The target was small nuclear ribonucleoprotein E.

Target sequence: MSSSAKTNKKTMIPPINLIFKYLQQQSPVTIWLYEQTHSRIQGKIRGFDEFMNVVIDDAMEVNTNDGSKEELGRILLKGDNITLISSLDV

Starting minibinder: MILEKIKAFMNELDREIGSEKFRRFKEEFLRRLDEIAKKYDIEKLSEEELATMIFFFELRAKRGDKSIRLDIEEFLKVIEELAKAKQ

Every structure and binding effect described here was inferred by computation, and none was measured.

In the first round, E16G/I54E/F56L ranked lower than the starting design, which remained the parent sequence. The binder's Phe56, on helix 3, had lain against the target's Ile19, Met52, Gly79, Ile82, Thr83 and Ile85; leucine reached only Met52, Ile82 and Thr83. I54E gave up a contact with target Met12, while position 16 made no lasting contact either way. Lost hydrophobic packing was the likely cost.

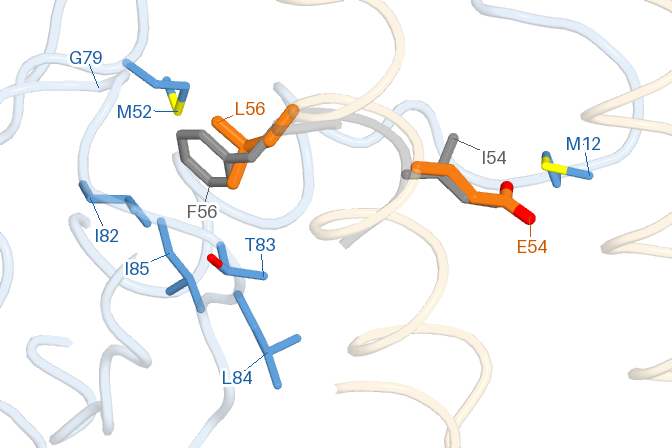
F56L and I54E near target Met12, Met52 and Ile82, with old side chains gray, new ones orange and target residues blue. Throughout, dashed lines are the polar contacts of just the one model drawn; the text goes by what most predictions agree on, which may be fewer bonds.

T52F/R60S/V78E ranked far lower. No reliable complex emerged, so only the old contacts offered clues. The binder's Thr52 and Arg60 had hydrogen-bonded to the target backbone at Ile85 and Ile82, and its Val78 had rested on target Trp32 and Thr83. Phenylalanine cannot supply threonine's side-chain hydrogen bond, serine has little reach, and glutamate is costly to bury; any of these could have contributed.

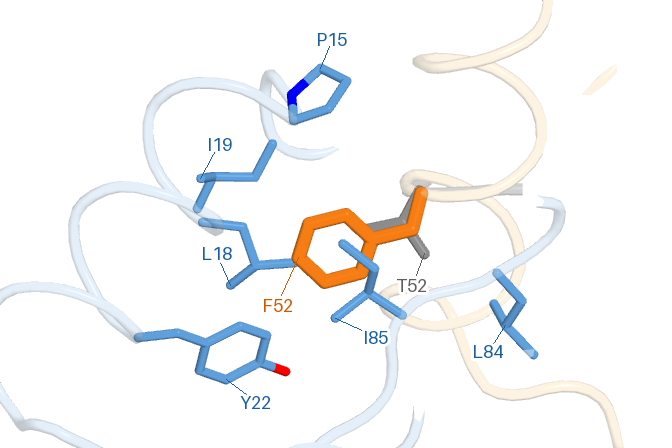
T52F with target Leu18, Tyr22 and Ile85.

L13F/F56I/R60Y was predicted to be severely damaging. Again the binder could not be placed with confidence. Its Leu13 had made no stable target contact, so suspicion fell on the loss of Phe56's broad packing and Arg60's backbone hydrogen bond.

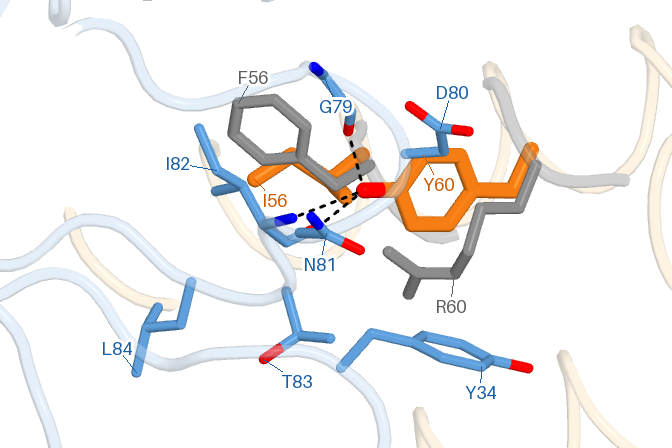
F56I and R60Y with target Tyr34, Asp80 and Ile82.

Round four, E48D/A51I/A85E, ranked higher and became the parent sequence. On helix 3, Ala51 had only grazed the target, whereas isoleucine reached its Pro15 and Leu18. On helix 4, the new Glu85 lay against target Trp32 and formed a salt bridge with Arg40. The shorter Asp48 kept target Leu18 but lost the salt bridge to Lys21 and the hydrogen bond to Tyr22. The gains from extending the alanines apparently outweighed those losses.

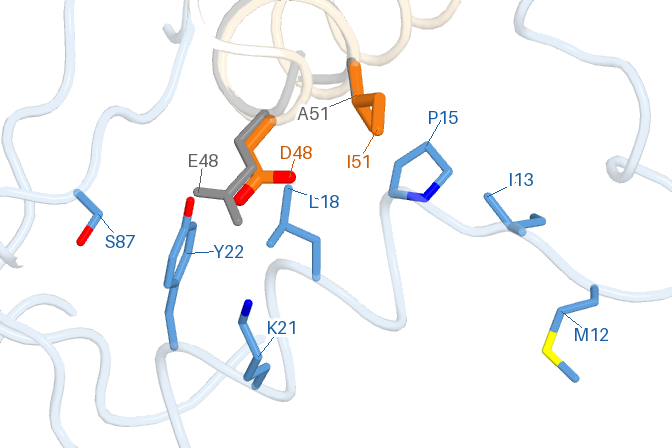
E48D and A51I with target Pro15, Leu18, Lys21 and Tyr22.

With R60Q/E81I, the design ranked lower. Gln60 hydrogen-bonded to the target backbone at Gly79 and Asp80 as well as Ile82, and Ile81 kept target Trp32 while adding Thr37. Elsewhere, however, the binder's Glu49 lost its hydrogen bond to target Ser86, and its Thr52 and Phe56 lost some packing, which may have outweighed the local gains.

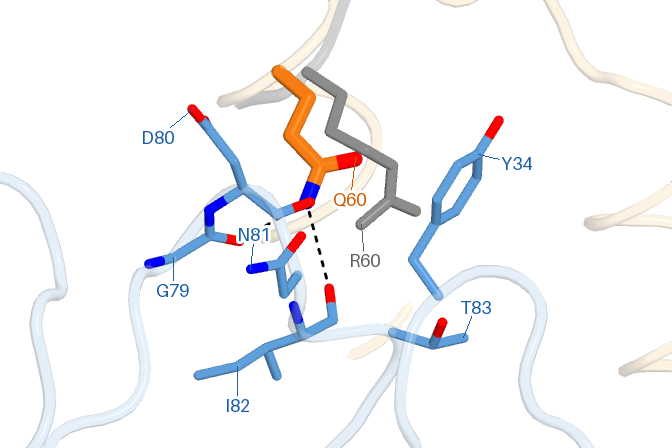
R60Q with target Gly79, Asp80 and Ile82.

F56A/R60Y/R63H fell far below the parent sequence. It gave no trustworthy bound structure. The replacements removed the Phe56 ring, the Arg60 side chain that reached the target backbone, and the Arg63 charge that paired with target Asp80, plausibly stripping helix 3 of too much at once.

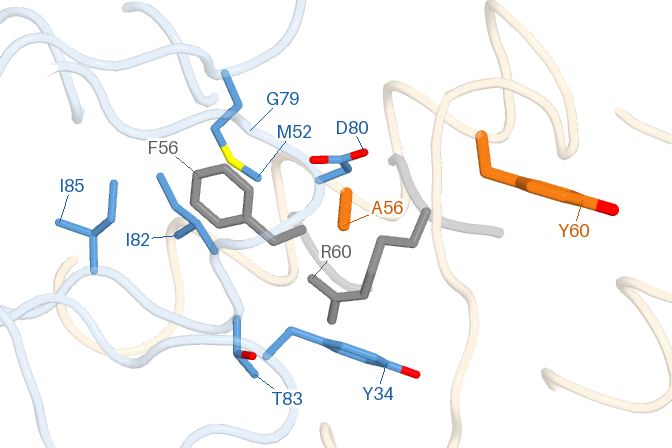
F56A and R60Y with target Tyr34, Met52 and Ile82.

Next came E81Y/L82F, predicted to be strongly damaging. The contacts did not explain this. Both helix 4 positions still met target Trp32, while Tyr81 added a hydrogen bond to target Arg40 and Phe82 reached target Leu84. A longer set of contacts did not guarantee a better design.

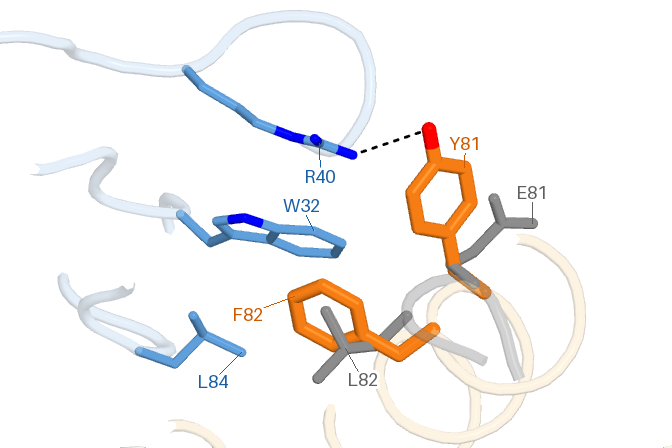
E81Y and L82F with target Trp32, Arg40 and Leu84.

In round eight, L70E/E74V/K77R was predicted to be advantageous, and all three helix 4 replacements were carried forward. The binder's Glu74 had hydrogen-bonded to the backbone of target Glu35, but also sat near its negative charge. Valine kept the packing on target Tyr34 without that repulsion. Arg77 gained target Thr37, and Glu70 gained Tyr34. Because Glu70 itself now lay near Glu35, charge relief could be at most a partial explanation, with added packing probably contributing.

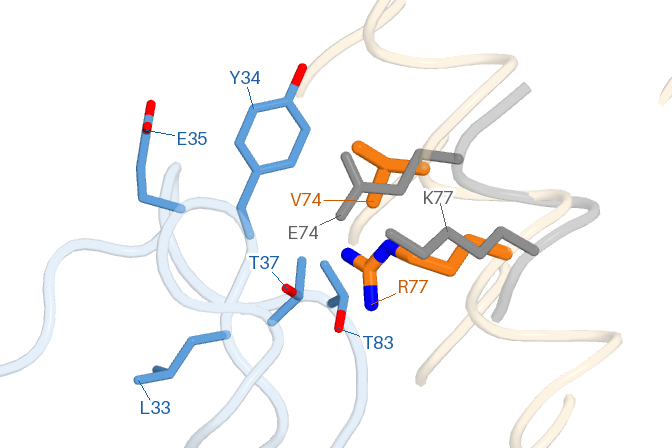
E74V and K77R with target Tyr34, Glu35 and Thr37.

R60N/E70V was predicted to be tolerated, leaving the parent sequence unchanged. Asn60 kept target Tyr34 but lost the backbone hydrogen bonds to Asp80 and Ile82. Val70 scarcely reached Tyr34, yet removed a negative charge beside target Glu35. The loss and the relief may have cancelled.

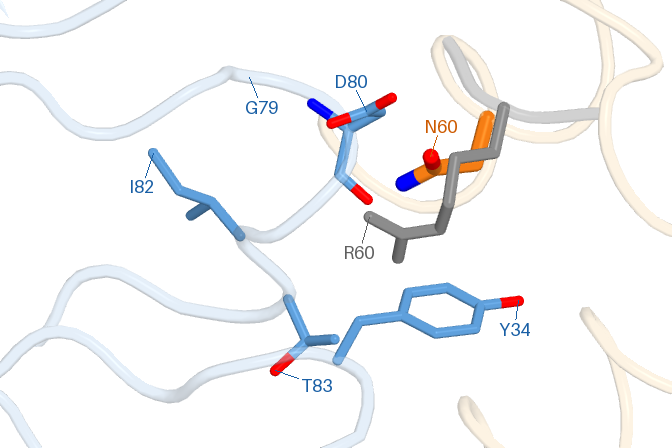
R60N with target Tyr34, Asp80 and Ile82.

F55W/R60S/E70L ranked lower. Trp55 met the same target residues as phenylalanine, namely Pro15, Ile16, Ile19 and Met52, while the binder's Phe56 lost Ile19 and its Leu59 lost Met52. The larger ring may have displaced its neighbours. Ser60 also fell out of stable contact, and although Leu70 kept target Tyr34 without the unfavorable charge, that did not rescue the combination.

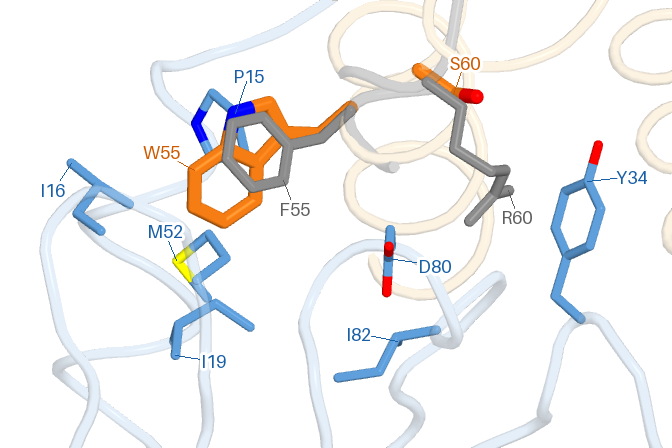
F55W and R60S with target Pro15, Ile19, Tyr34 and Met52.

For E49Q/D71F/E81M, the prediction was severe damage. Gln49 stayed against target Leu84 and Ser86 but lost the hydrogen bond to Ser86. The binder's Asp71 had hydrogen-bonded to target Tyr34, and phenylalanine offered no lasting contact in return. Met81 picked up target Thr37 as the binder's Arg77 lost it. The missing hydrogen bonds seemed the likeliest cause.

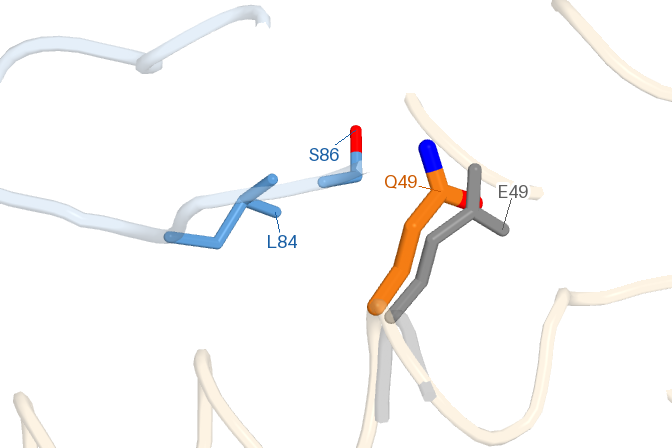
E49Q with target Leu84 and Ser86.

Round twelve, L50V/F56I, ranked far lower. The binder's Leu50 had only brushed target Met12, so valine had little contact to lose. Ile56 kept target Ile82 and Thr83 but let go of Ile19, Met52 and Ile85, and the binder's Arg60 lost its backbone hydrogen bond to Ile82. Hydrophobicity alone seemed insufficient at position 56: isoleucine, like leucine, lacked the span of the ring.

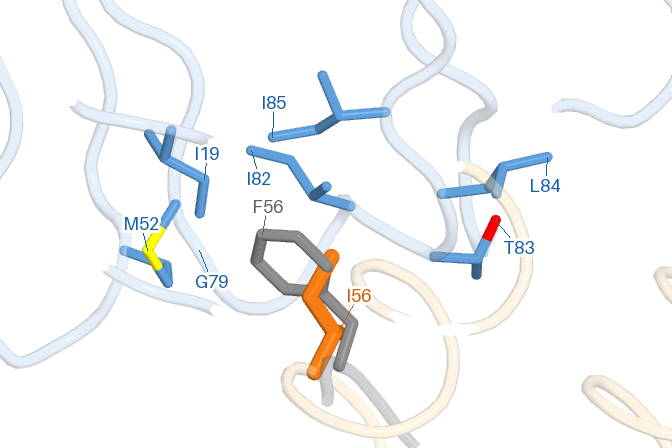
F56I with target Ile19, Met52, Ile82 and Ile85.

R77K/E85A, which restored two starting residues, was predicted to be damaging. Lys77 still touched target Thr37, but Ala85 lost both the packing on target Trp32 and the salt bridge to Arg40. The binder's Glu81 took over that bridge without restoring the ranking, suggesting that the packing at position 85 mattered, although the lysine could have shared the blame.

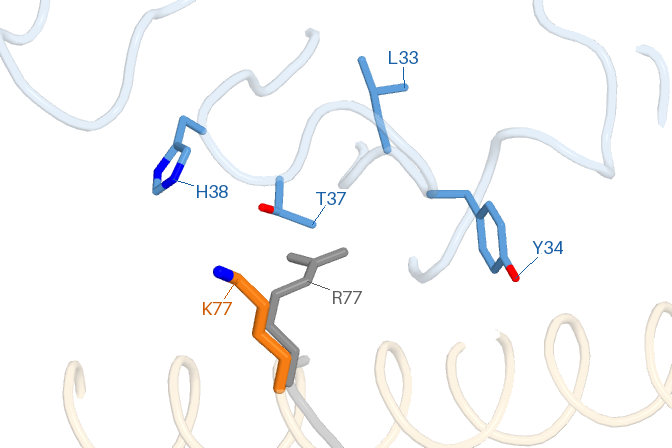
R77K with target Tyr34 and Thr37.

K5L/E49A/E85Q ranked below the parent sequence. Leu5, on helix 1, settled against target Met12. Ala49, however, lost the hydrogen bond to target Ser86 and most of its packing there, and neutral Gln85 kept target Trp32 without the Arg40 salt bridge. The new hydrophobic contact apparently did not repay these losses.

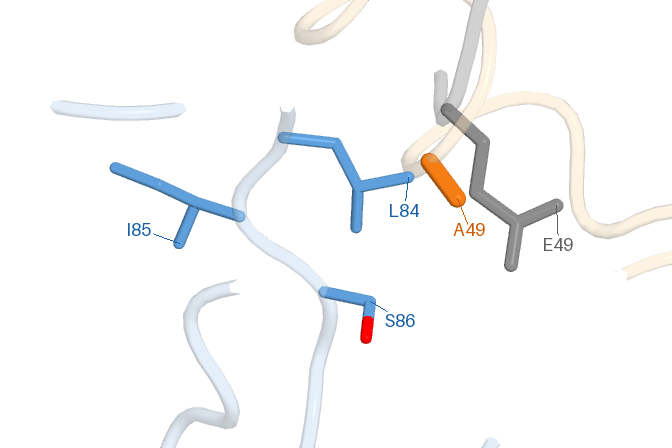
E49A with target Leu84, Ile85 and Ser86.

In round fifteen, F55V/R60Y/V74Y was predicted to be damaging. The binder shifted on the target, and its Tyr74 gained hydrogen bonds to target Thr83 and the Glu35 backbone. But Val55 all but abandoned the target's Pro15, Ile16, Ile19 and Met52, and Tyr60 kept target Tyr34 without arginine's backbone hydrogen bonds. Uncovering that hydrophobic patch was a plausible cost, though the shift made blame harder to assign.

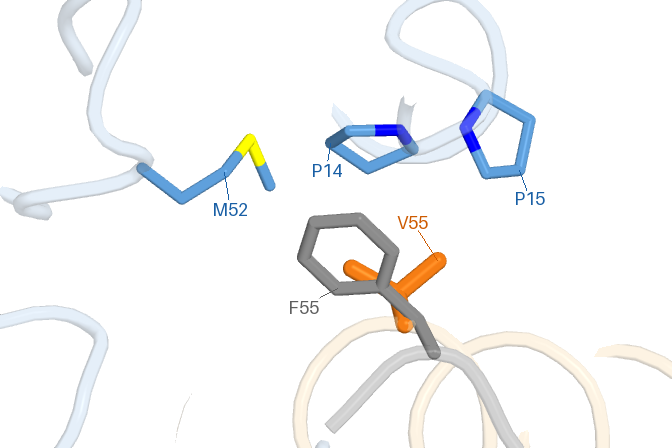
F55V with target Pro14, Pro15 and Met52, the old binder overlaid on the new pose.

R60Q/A61V ranked higher and was adopted as the parent sequence. Gln60 kept target Tyr34 and the hydrogen bond to the Ile82 backbone while releasing Asp80, which also lost its salt bridge to the binder's Arg63. Meanwhile the binder's Lys66 paired with target Glu35, and its Val78 reached target Leu84. Position 61 had no stable target contact, so any effect of valine was presumably indirect. Since R60Q had ranked lower alongside E81I in an earlier parent, glutamine alone could not be credited.

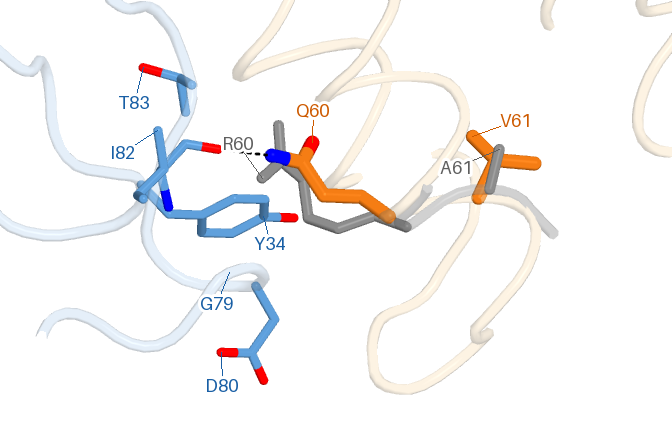
R60Q and A61V with target Tyr34, Asp80 and Ile82.

D48N/F56V/R63H ranked far lower. Asn48 preserved the contact with target Leu18, and the binder's Arg63 had by now been only marginally engaged. Val56 lost target Ile19 and Ile85, while the binder's Gln60 lost its hold on target Tyr34 and Ile82. Once more, a smaller side chain at position 56 was the leading suspect.

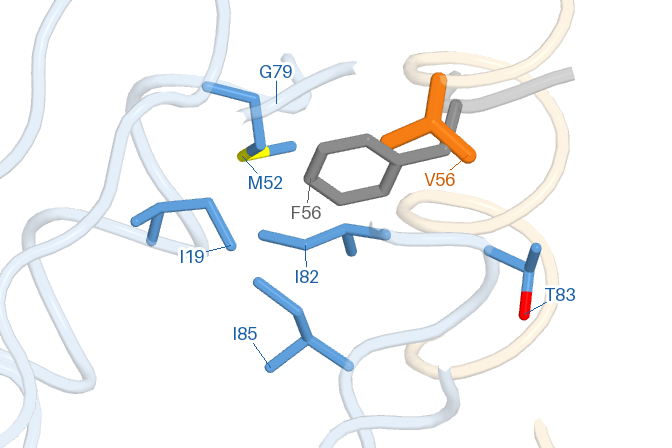
F56V with target Ile19, Met52 and Ile85.

Q60H/E85I ranked about level with the parent sequence and was not retained. His60 preserved the packing on target Tyr34 and the Ile82 backbone hydrogen bond, and also touched Asp80. Ile85 stayed on target Trp32 while the binder's Glu81 took over the bridge to Arg40. Unlike alanine earlier, isoleucine kept the tryptophan covered, which may explain the tolerance.

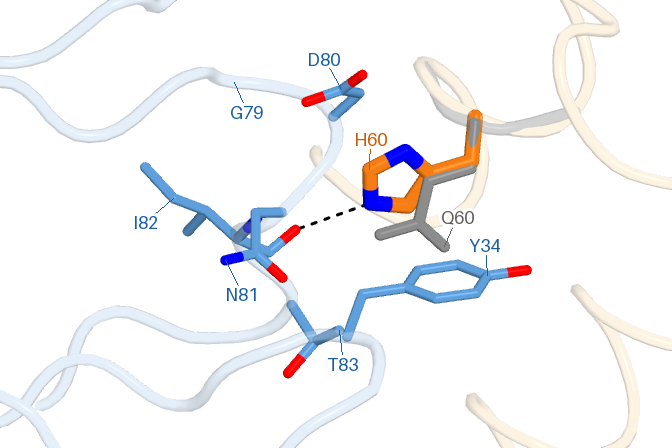
Q60H with target Tyr34, Asp80 and Ile82.

L45I/D65V/V78T was predicted to be tolerated, and the parent sequence stood. In the binder's loops, position 45 made no stable target contact, while Val65 removed a negative charge near target Asp80, which again paired with the binder's Arg63. On helix 4, Thr78 kept target Trp32 but lost Thr83 and Leu84. Better electrostatics may have offset poorer packing.

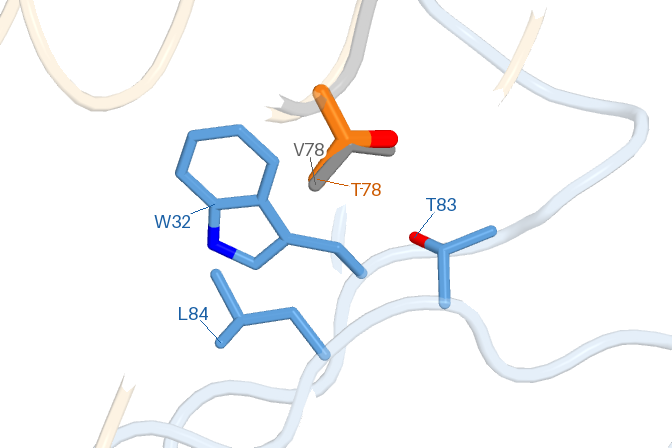
V78T with target Trp32, Thr83 and Leu84.

The best design was therefore the one from round sixteen, carrying E48D/A51I/R60Q/A61V/L70E/E74V/K77R/A85E. It ranked far higher than the start, and its interface was predicted with confidence.

Final sequence: MILEKIKAFMNELDREIGSEKFRRFKEEFLRRLDEIAKKYDIEKLSEDELITMIFFFELQVKRGDKSIREDIEVFLRVIEELAKEKQ

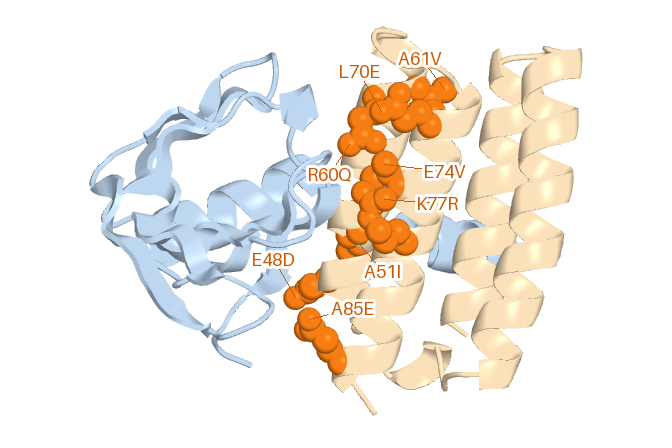
The final complex, with the target pale blue, the binder pale orange and side chains that differ from the start as orange spheres.

The predictions favored a binder that met this target with helices 3 and 4. On helix 3, they favored Phe56 spanning target Ile19, Met52, Ile82 and Ile85, with Phe55 and Ile51 covering the patch around target Pro15. Hydrogen bonds flanked this core, from Glu49 to target Ser86 and from Thr52 to the Ile85 backbone. Position 60 accommodated polar side chains able to reach target Tyr34: glutamine, histidine, arginine or asparagine.

On helix 4, the favored arrangement had Asp71 hydrogen-bonding to target Tyr34, compact valines at 74 and 78 against target Tyr34 and Trp32, and Arg77 on target Thr37. It also had a side chain at 85 large enough to reach Trp32, with a glutamate there or at 81 to pair with target Arg40.

The clearest thing to avoid was shrinking Phe56, since every design that did so ranked lower. The predictions also disfavored combinations that resized Phe55, put serine or tyrosine at 60, removed the hydrogen bonds at 49, 52 or 71, or placed aromatic rings at both 81 and 82. Because the replacements always came in groups, each of these preferences remained an inference.